Mutations in an antibody Fv directed at a Desulfomicrobium XRE-family transcriptional regulator

Target sequence: MSPKKTSAHDLPGSPAANLERLGRNIRAARKLRALSMQDLAARTMTTRETIRRLENGHPGVSLGVLAHVLWVLQLDDQLGGMASLESDPVGRAMAVSRLPRRVTTEVSDDLDF

Starting Fv: VH: DVQLQESGPGLVKPSQSLSLTCTVTGYSITSPYLWNWIRQFPGNELEWMGYIDGKGETYYNPSLKSRISITRDTSKNQFFLQLNPVTTEDTATYYCARDELRSGTLAYWGQGTLVTVSA VL: DIKMTQSPSLMSASPGEKVTMTCSASSSINTVYWYQQKPRSSPKPWIYLTSNLASGVPARFSGSGSGTSYSLTISSMEAEDAATYYCQQKDESLITFGAGTKLEIK

Backbone model:
């Protein structure tokens, strides 16, 4: 099963820069823990090359690999906190303005607020 | 809940091969842990020998690379150490150990087995 | 290869005394691990990533250091702390242990 290339061409500058920064942060975190790329690959059931791509910010690396790597580094809580309502002032404002909706099991698309 | 148990001959002659088995219960050796061999010499010095990972890939201490082989049998949930040839300097207590993925420590050790190399 | 030198090789302490032992690396490293071993037992994880206590380790233990110099400290010695302590580093995949510090109770 080959990955689809439709999303792999270019990212806008800001997402691309953020992935490169994430890659550098992961590399630093790995080195501070005295883990080789080979060790990290073994612990995440992937390859040294995939770890290298992740650390270079390559957009084609799967979320599954990213999550597994962060878990080994004890940093995966950061992933679960991304896009949370707690971290999203716009979303919180919209959730408050939409509270008049009936609170039922079927139509609670903003219910977790 | 994971247990590791070393087994094998306690006496080996110089120039022959040392072969040890680590039998693992509680977890599959195909799990993404590092499955290590470590030995402790009579003076209490510890030496890490190498590991086999959940994919079956191996990594060896360079000091042993010409003599060491680590293999496995996933159907028996066992991994093996071969050291060939041995000398009297290979007399040691041999441990197998599994790491912890997040802390990186060698967290679970067998009881160890003494191997004496003598003529 | 990086050599790990532990000092002292043997030390004694009375109950209640502060104990400090050191682990020196021949060149700069990022972190160390510590193991405790009692007679006729396999080593046990004690401190990981320089300063984090392994599960079940009493709070009187601490670890610190950076670069080439690392230490394990017991704030107040107890009889159960008598053991040999090994430091360990990792360079790429290669694991190297120090020779150990044997700590005895007076």
């Amino acid at each position: 099963m080959s990955p689809k290339k439709t999303s792999a061409h270019d990212l806008p500058g800001s997402p691309a820069a953020n992935l490169e920064r994430l890659g550098r942060n992961i590399r630093a975190a790995r080195k501070l823990r005295a883990l080789s790329m080979q060790d990290l690959a073994a612990r995440t059931m992937t390859t040294r090359e995939t770890i290298r791509r992740l650390e270079n910010g390559h957009p084609g690396v799967s979320l599954g690999v990213l999550a597994h790597v962060l878990w080994v580094l004890q940093l995966d809580d950061q992933l679960g906190g991304m896009a949370s309502l707690e971290s999203d002032p716009v979303g919180r404002a919209m959730a408050v303005s939409r509270l008049p909706r009936r609170v039922t099991t079927e139509v609670s698309d903003d219910l977790d607020f | 809940d994971v247990q590791l148990q070393e087994s094998g001959p306690g006496l080996v002659k110089p120039s022959q091969s040392l072969s040890l088995t680590c039998t693992v219960t509680g977890y599959s050796i195909t799990s993404p842990y590092l499955w290590n061999w470590i030995r402790q010499f009579p003076g209490n010095e510890l030496e890490w020998m190498g590991y086999i990972d959940g994919k079956g890939e191996t990594y060896y201490n360079p000091s042993l690379k010409s003599r060491i082989s680590i293999t496995r049998d996933t159907s028996k949930n066992q991994f093996f150490l071969q050291l060939n040839p041995v000398t009297t300097e290979d007399t040691a207590t041999y441990y197998c150990a599994r790491d912890e993925l997040r802390s990186g420590t060698l967290a679970y050790w067998g009881q160890g087995t003494l191997v004496t190399v003598s003529a | 290869d990086i050599k790990m030198t532990q000092s002292p090789s043997l030390m004694s302490a009375s109950p209640g005394e502060k104990v400090t032992m050191t682990c020196s690396a021949s060149s700069s490293i990022n972190t160390v691990y510590w193991y405790q071993q009692k007679p006729r037992s396999s080593p046990k994880p004690w401190i990981y990533l320089t300063s984090n206590l392994a599960s079940g380790v009493p709070a009187r233990f601490s670890g610190s250091g950076s670069g080439t110099s690392y230490s394990l400290t017991i704030s107040s010695m107890e009889a159960e702390d008598a053991a040999t302590y090994y430091c360990q580093q990792k360079d790429e995949s290669l694991i190297t242990f120090g020779a150990g510090t044997k700590l005895e109770i007076k």

The site comprised target residues K31 to T47, which form helices and adjoining loops, and a second stretch from H68 to D76. In the starting Fv, heavy CDR-H3 met target R43, W71, Q74 and D76, CDR-H2 lay along target Q38 to T46, and the light chain covered target K31 to D39. Binder residues are labelled heavy or light and numbered sequentially along each chain. All structures and effects on affinity came from computational prediction, and no binding was measured.

Round 1. Heavy P32F with light K90Y was expected to reduce affinity relative to the starting Fv. The CDR-H1 proline had rested against target R43 and M45, and the CDR-L3 lysine had formed a salt bridge with target D39, which tyrosine cannot do. The variant could not be placed reliably on the target, and the starting Fv remained the running best.

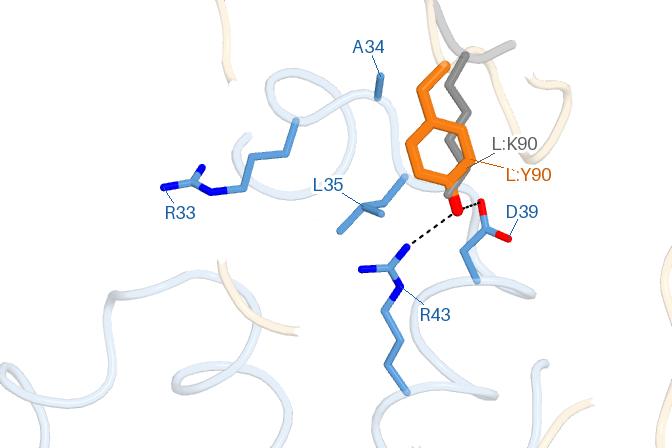
Light K90Y near target R33, A34, L35, D39 and R43, with the old side chain gray, the new one orange and target residues blue. These views use one predicted model apiece and draw its polar contacts as dashes; the text goes by what most predictions agree on, which may be fewer bonds.

Round 2. For heavy Y51F and heavy R102S, the prediction was reduced affinity, and neither was kept. Phenylalanine lacks the hydroxyl that had bonded to target D39. Serine lacks the reach and charge with which the CDR-H3 arginine had engaged target W71, Q74 and D76. Either loss could have mattered, but the modelled complex was too uncertain to interpret.

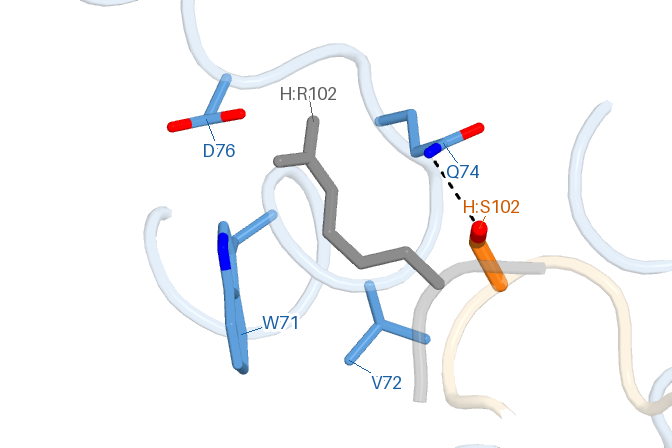
Heavy R102S beside target W71, V72, Q74 and D76.

Round 3. Heavy G54A and heavy G104Y together were expected to enhance affinity greatly, and the variant became the running best. Both glycines had only grazed the target. In CDR-H2, the new methyl group rested against target M45. In CDR-H3, the tyrosine settled among target R33, L35, R43 and V72 and hydrogen-bonded to the V72 backbone. Filling this space plausibly helped, since an aromatic ring suits both aliphatic residues and arginine side chains, although neither mutation was tested alone.

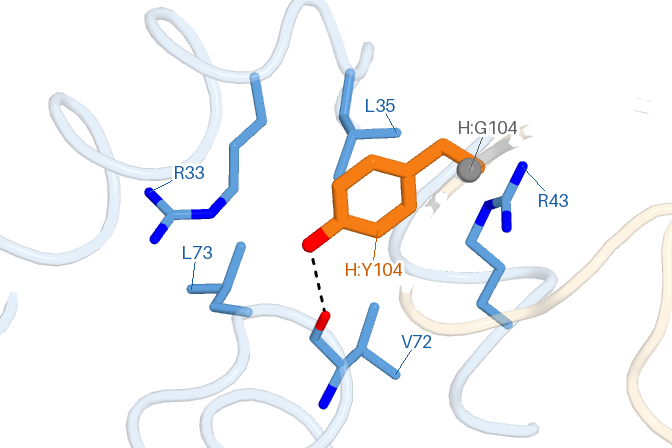
Heavy G104Y among target R33, L35, R43, V72 and L73.

Round 4. Combining heavy D53W with heavy T58Y, both in CDR-H2, lowered the predicted affinity, and the pair was dropped. Tryptophan extended the contact with target A42 to A41, while the tyrosine, like the threonine, only brushed target Q38. Heavy K55 shifted its hydrogen bond from the backbone of target T46 to that of M45. These small changes did not clearly explain the decline.

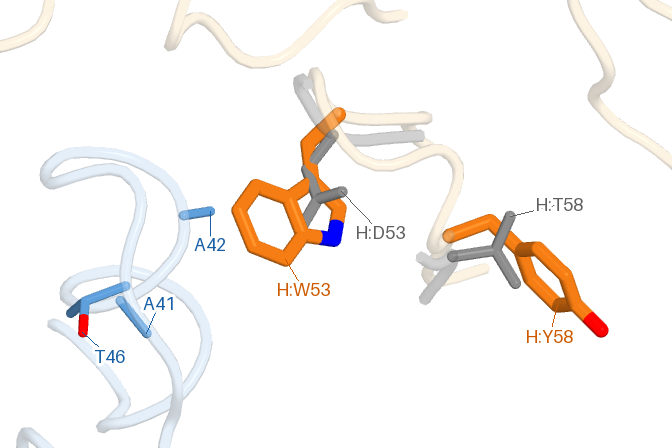
Heavy D53W and heavy T58Y with target A41, A42 and T46.

Round 5. Heavy P32M, light N30L and light S93D were expected to enhance affinity, and all were carried forward. The methionine only skimmed target M45 and H68, where proline had sat against M45. The CDR-L1 leucine gave up a hydrogen bond to the target K31 backbone and contact with target L32, making a nonpolar contact with target A34. The CDR-L3 aspartate kept the bond to target S36 but replaced the bond to target D39 with a nearby like charge. Heavy Y51 and light Y33 also lost hydrogen bonds, so the contacts did not account for the gain.

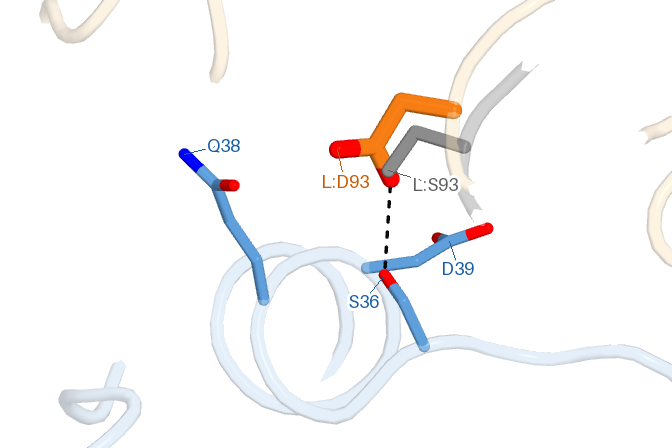
Light S93D beside target S36, Q38 and D39.

Round 6. The set of heavy L34D, heavy Y104R and light L49V was expected to reduce affinity sharply and was discarded. Heavy L34 had lain against target A42 and R43, and light L49 against target R33. No dependable complex emerged. Charges had replaced uncharged side chains at packed positions, and arginine at heavy 104 might have been repelled by target R33 and R43.

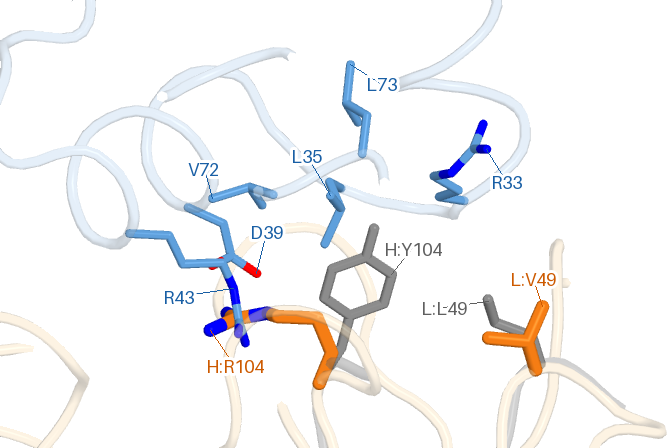
Heavy Y104R and light L49V, laid onto the earlier design's pose, with target R33, L35, D39, R43, V72 and L73.

Round 7. With heavy Y33H and light T31N, predicted affinity rose, giving a new running best. Heavy 33, in CDR-H1, made no stable target contact before or after. Light 31, in CDR-L1, exchanged a marginal contact with target A34 for one with target L32. Elsewhere, light E92 gained a main-chain hydrogen bond with target A34 and contact with target S36, suggesting an indirect effect on how the loops sat.

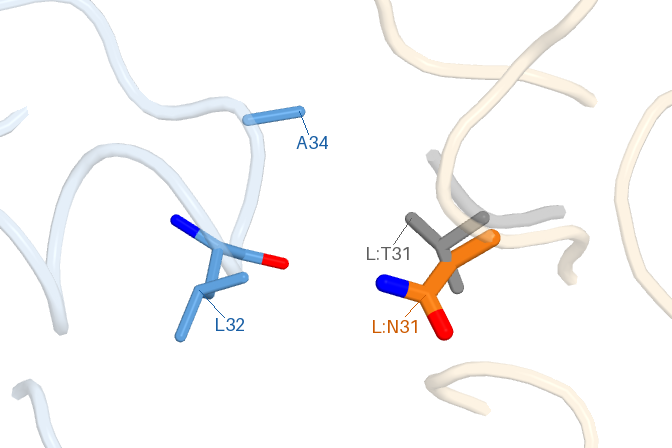
Light T31N near target L32 and A34.

Round 8. Heavy L34F, heavy D53N and heavy Y104M brought a large expected reduction in affinity and were not retained. Phenylalanine added contact with target D39, whereas asparagine loosened from target A42. Methionine still met target R33, L35 and R43 but lost both the packing and the hydrogen bond at target V72. Heavy E57 gained a bond to target Q38, but heavy A54 lost its packing with target M45, and the bonds from heavy E100 to target R43 and light D93 to target S36 disappeared. The fit seemed to have loosened across several loops.

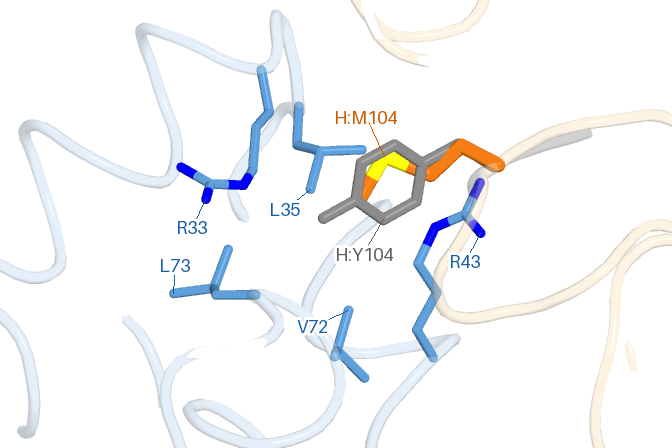
Heavy Y104M among target R33, L35, R43, V72 and L73.

Round 9. Pairing heavy A54Y with heavy Y104M was expected to reduce affinity, so the running best stood. The new tyrosine reached target A42 and M45 and bonded to the target T46 backbone, while heavy D53 and K55 lost their own contacts with those residues. Heavy H33, L34 and Y51 gained contacts nearby. Methionine again failed to engage target V72, a possible cause shared with round 8.

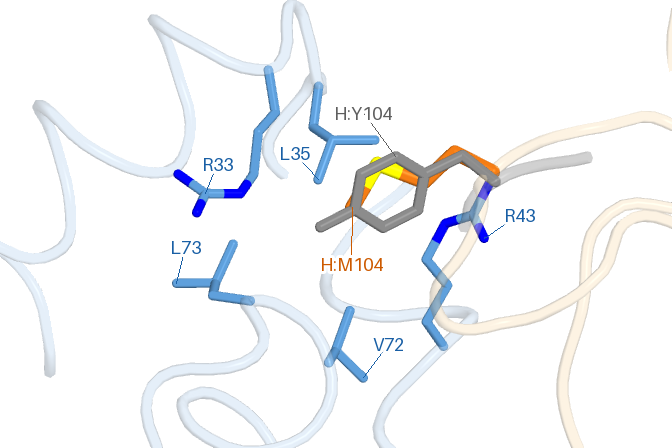
Heavy Y104M with target R33, L35, R43, V72 and L73.

Round 10. Heavy D99L with heavy Y104W lowered predicted affinity substantially, and both were set aside. Leucine could not preserve the aspartate's salt bridge to target R43, and tryptophan may have been too bulky for the space that tyrosine occupied. The position of the Fv was uncertain, leaving these explanations unresolved.

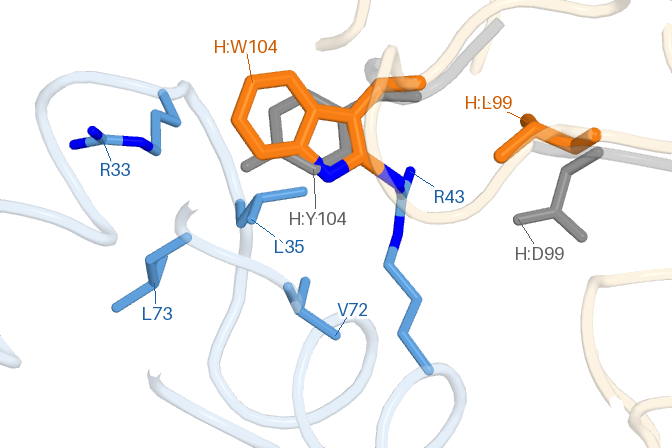
Heavy Y104W and heavy D99L with target R33, L35, R43, V72 and L73.

Round 11. Heavy L34A and heavy D53E were expected to reduce affinity and were not adopted. Glutamate maintained the aspartate's contact with target A42, but alanine no longer reached target A42 or R43 as the CDR-H1 leucine had. Lost nonpolar packing was a plausible cause, though it was not isolated.

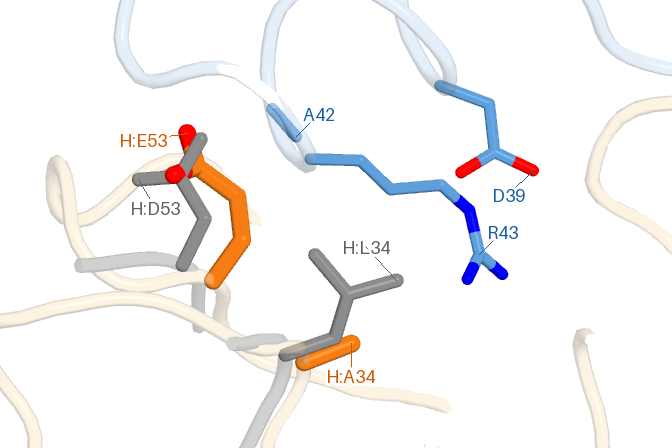
Heavy L34A and heavy D53E near target D39, A42 and R43.

Round 12. Light E92D with the reversion light D93S left expected affinity essentially unchanged, and the running best was retained. The aspartate at light 92 kept the glutamate's contacts and took over the hydrogen bond to target S36, along with the proximity to acidic target D39. The serine only grazed D39. The acidic group had in effect moved along CDR-L3, while heavy E100 and L101 lost their backbone bonds to target R43.

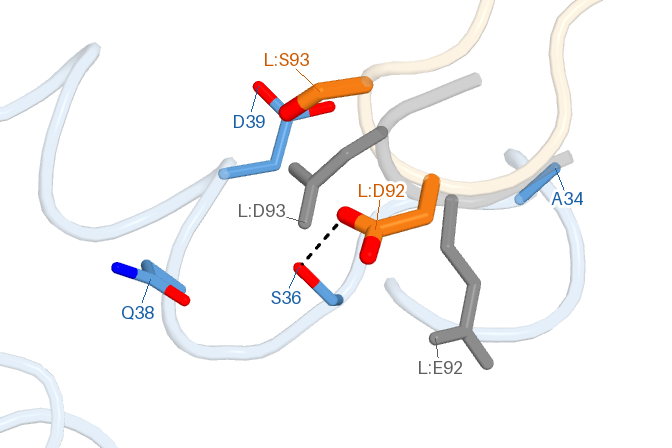
Light E92D and light D93S with target A34, S36, Q38 and D39.

Round 13. For heavy Y59M and light Y33F, no appreciable change in affinity was predicted, and neither was carried forward. Methionine lay more closely against target Q38 than tyrosine had, while phenylalanine lost a faint contact with target R33. Heavy Y104 gained a hydrogen bond to target Q74. Both tyrosines had been peripheral in the running best, which may explain the tolerance.

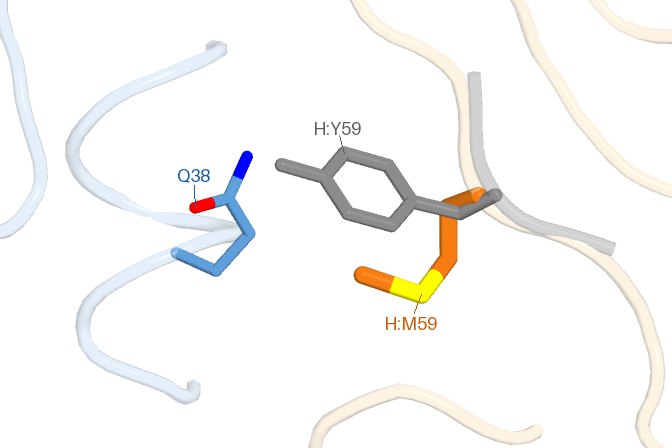
Heavy Y59M beside target Q38.

Round 14. Heavy D99G and heavy E100D were expected to leave affinity about the same, so the running best held. Glycine gave up the salt bridge to target R43, while the aspartate at heavy 100 preserved the backbone bond to that residue. Heavy Y104 traded packing against target V72 for a bond to target Q74. The salt bridge thus appeared dispensable in this setting, and its loss alone was unlikely to explain round 10.

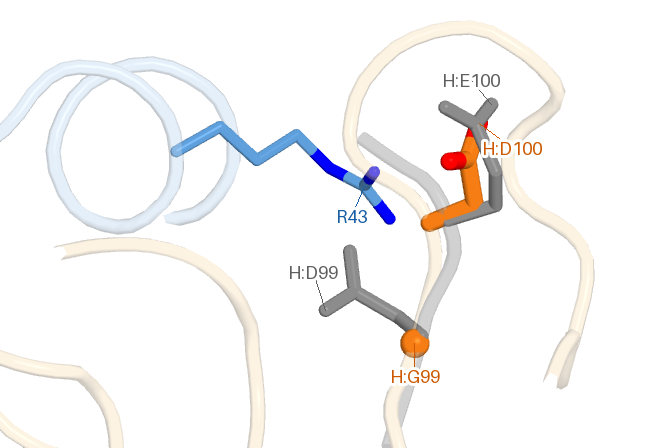
Heavy E100D and heavy D99G beside target R43.

Round 15. Heavy L101F, light Y48R and light K90H were expected to reduce affinity markedly and were rejected. Phenylalanine retained target W71 but lost the leucine's packing and backbone bond with target R43. The framework arginine lost a slight contact with target Q74. Histidine hydrogen-bonded to target D39 and the A34 backbone, in place of the lysine's salt bridge and contact with target L35. Heavy E100, light L30 and light E92 also lost contacts, suggesting disruption in both chains.

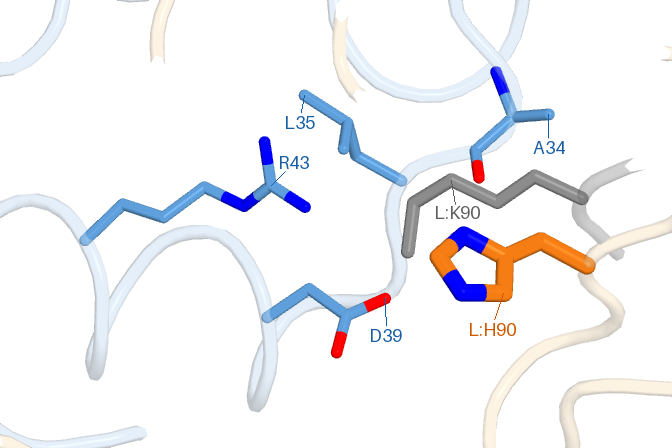
Light K90H with target A34, L35, D39 and R43.

Round 16. With heavy L34F, heavy L101G and heavy Y104F, predicted affinity fell steeply, and the running best was unchanged. Heavy F34 again added contact with target D39. Glycine lost target W71 and only skimmed target R43 and V72. Heavy F104 kept the tyrosine's packing but had no hydroxyl for the target V72 backbone. As in round 15, neither heavy 100 nor 101 retained its backbone bond to target R43, consistent with leucine helping to seat CDR-H3.

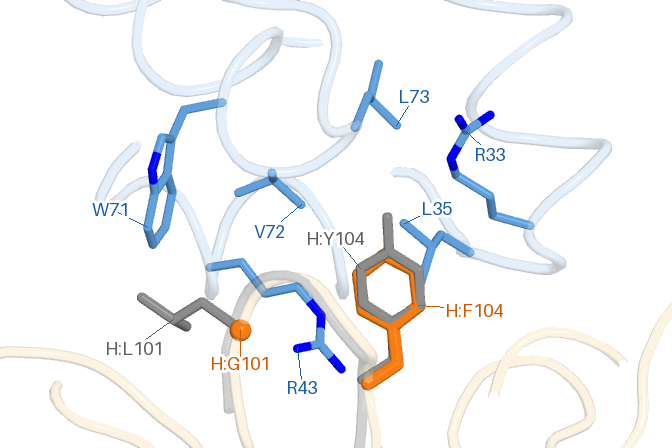
Heavy Y104F and heavy L101G with target R33, L35, R43, W71, V72 and L73.

Round 17. Heavy D53W, light L30D and light K90Y gave a large expected reduction in affinity and were discarded. Tryptophan added contact with target M45, and heavy K55 switched backbone partners as in round 4. Aspartate lost the leucine's nonpolar contacts with target L32 and A34. Tyrosine lost the salt bridge to target D39 and packing with target L35, and light E92 lost its bond to target A34. A weakened light-chain contact may have outweighed the added bulk in CDR-H2.

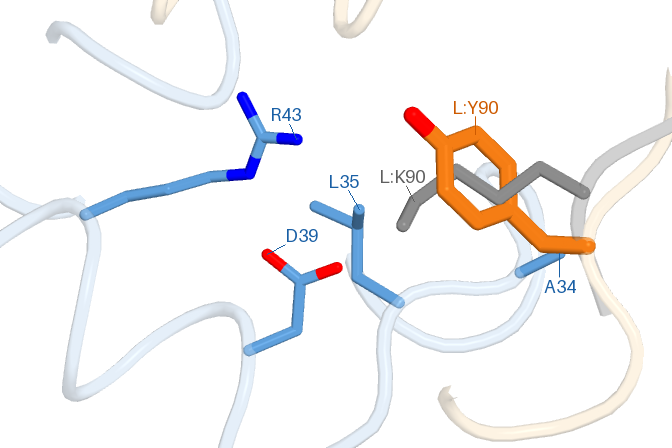
Light K90Y near target A34, L35, D39 and R43.

The best design overall came from round 7. It carried heavy P32M, Y33H, G54A and G104Y and light N30L, T31N and S93D. Its interface was modelled with confidence, and its expected affinity was much greater than that of the starting Fv.

Final Fv: VH: DVQLQESGPGLVKPSQSLSLTCTVTGYSITSMHLWNWIRQFPGNELEWMGYIDAKGETYYNPSLKSRISITRDTSKNQFFLQLNPVTTEDTATYYCARDELRSYTLAYWGQGTLVTVSA VL: DIKMTQSPSLMSASPGEKVTMTCSASSSILNVYWYQQKPRSSPKPWIYLTSNLASGVPARFSGSGSGTSYSLTISSMEAEDAATYYCQQKDEDLITFGAGTKLEIK

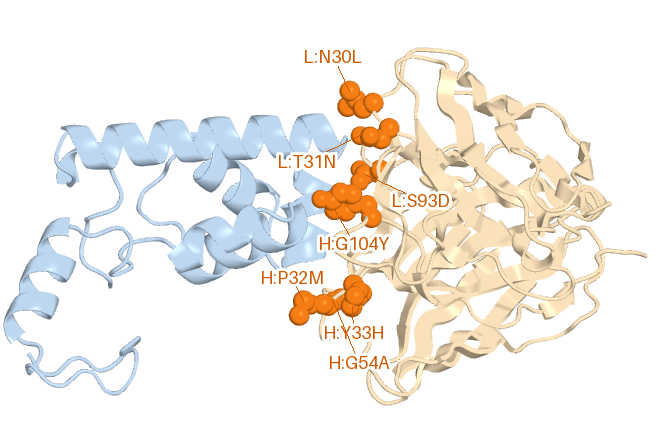
The final complex, with the target pale blue, the binder pale orange and side chains that differ from the start shown as orange spheres.

The predictions favored an interface centred on target R43 and its neighbours, although mutations were always combined and individual preferences remained inferences. In CDR-H3, they favored tyrosine at heavy 104 to fill the space among target R33, L35, R43 and V72 and supply a hydroxyl, leucine at heavy 101 against target R43 and W71, and arginine at heavy 102 to reach target D76. Around target A42 and M45, they favored modest nonpolar side chains, with leucine at heavy 34 and alanine at heavy 54. In the light chain, they favored leucine at 30 against target L32 and A34, lysine at 90 opposite target D39, and an acidic hydrogen-bond acceptor at 92 or 93 for target S36.

Heavy 59, 99 and 100 and light 33 tolerated some change. Substitutions to avoid, on the evidence of the combinations modelled, were replacements of heavy L34, L101 or Y104 or light K90, and large aromatic residues at heavy 53 or 54.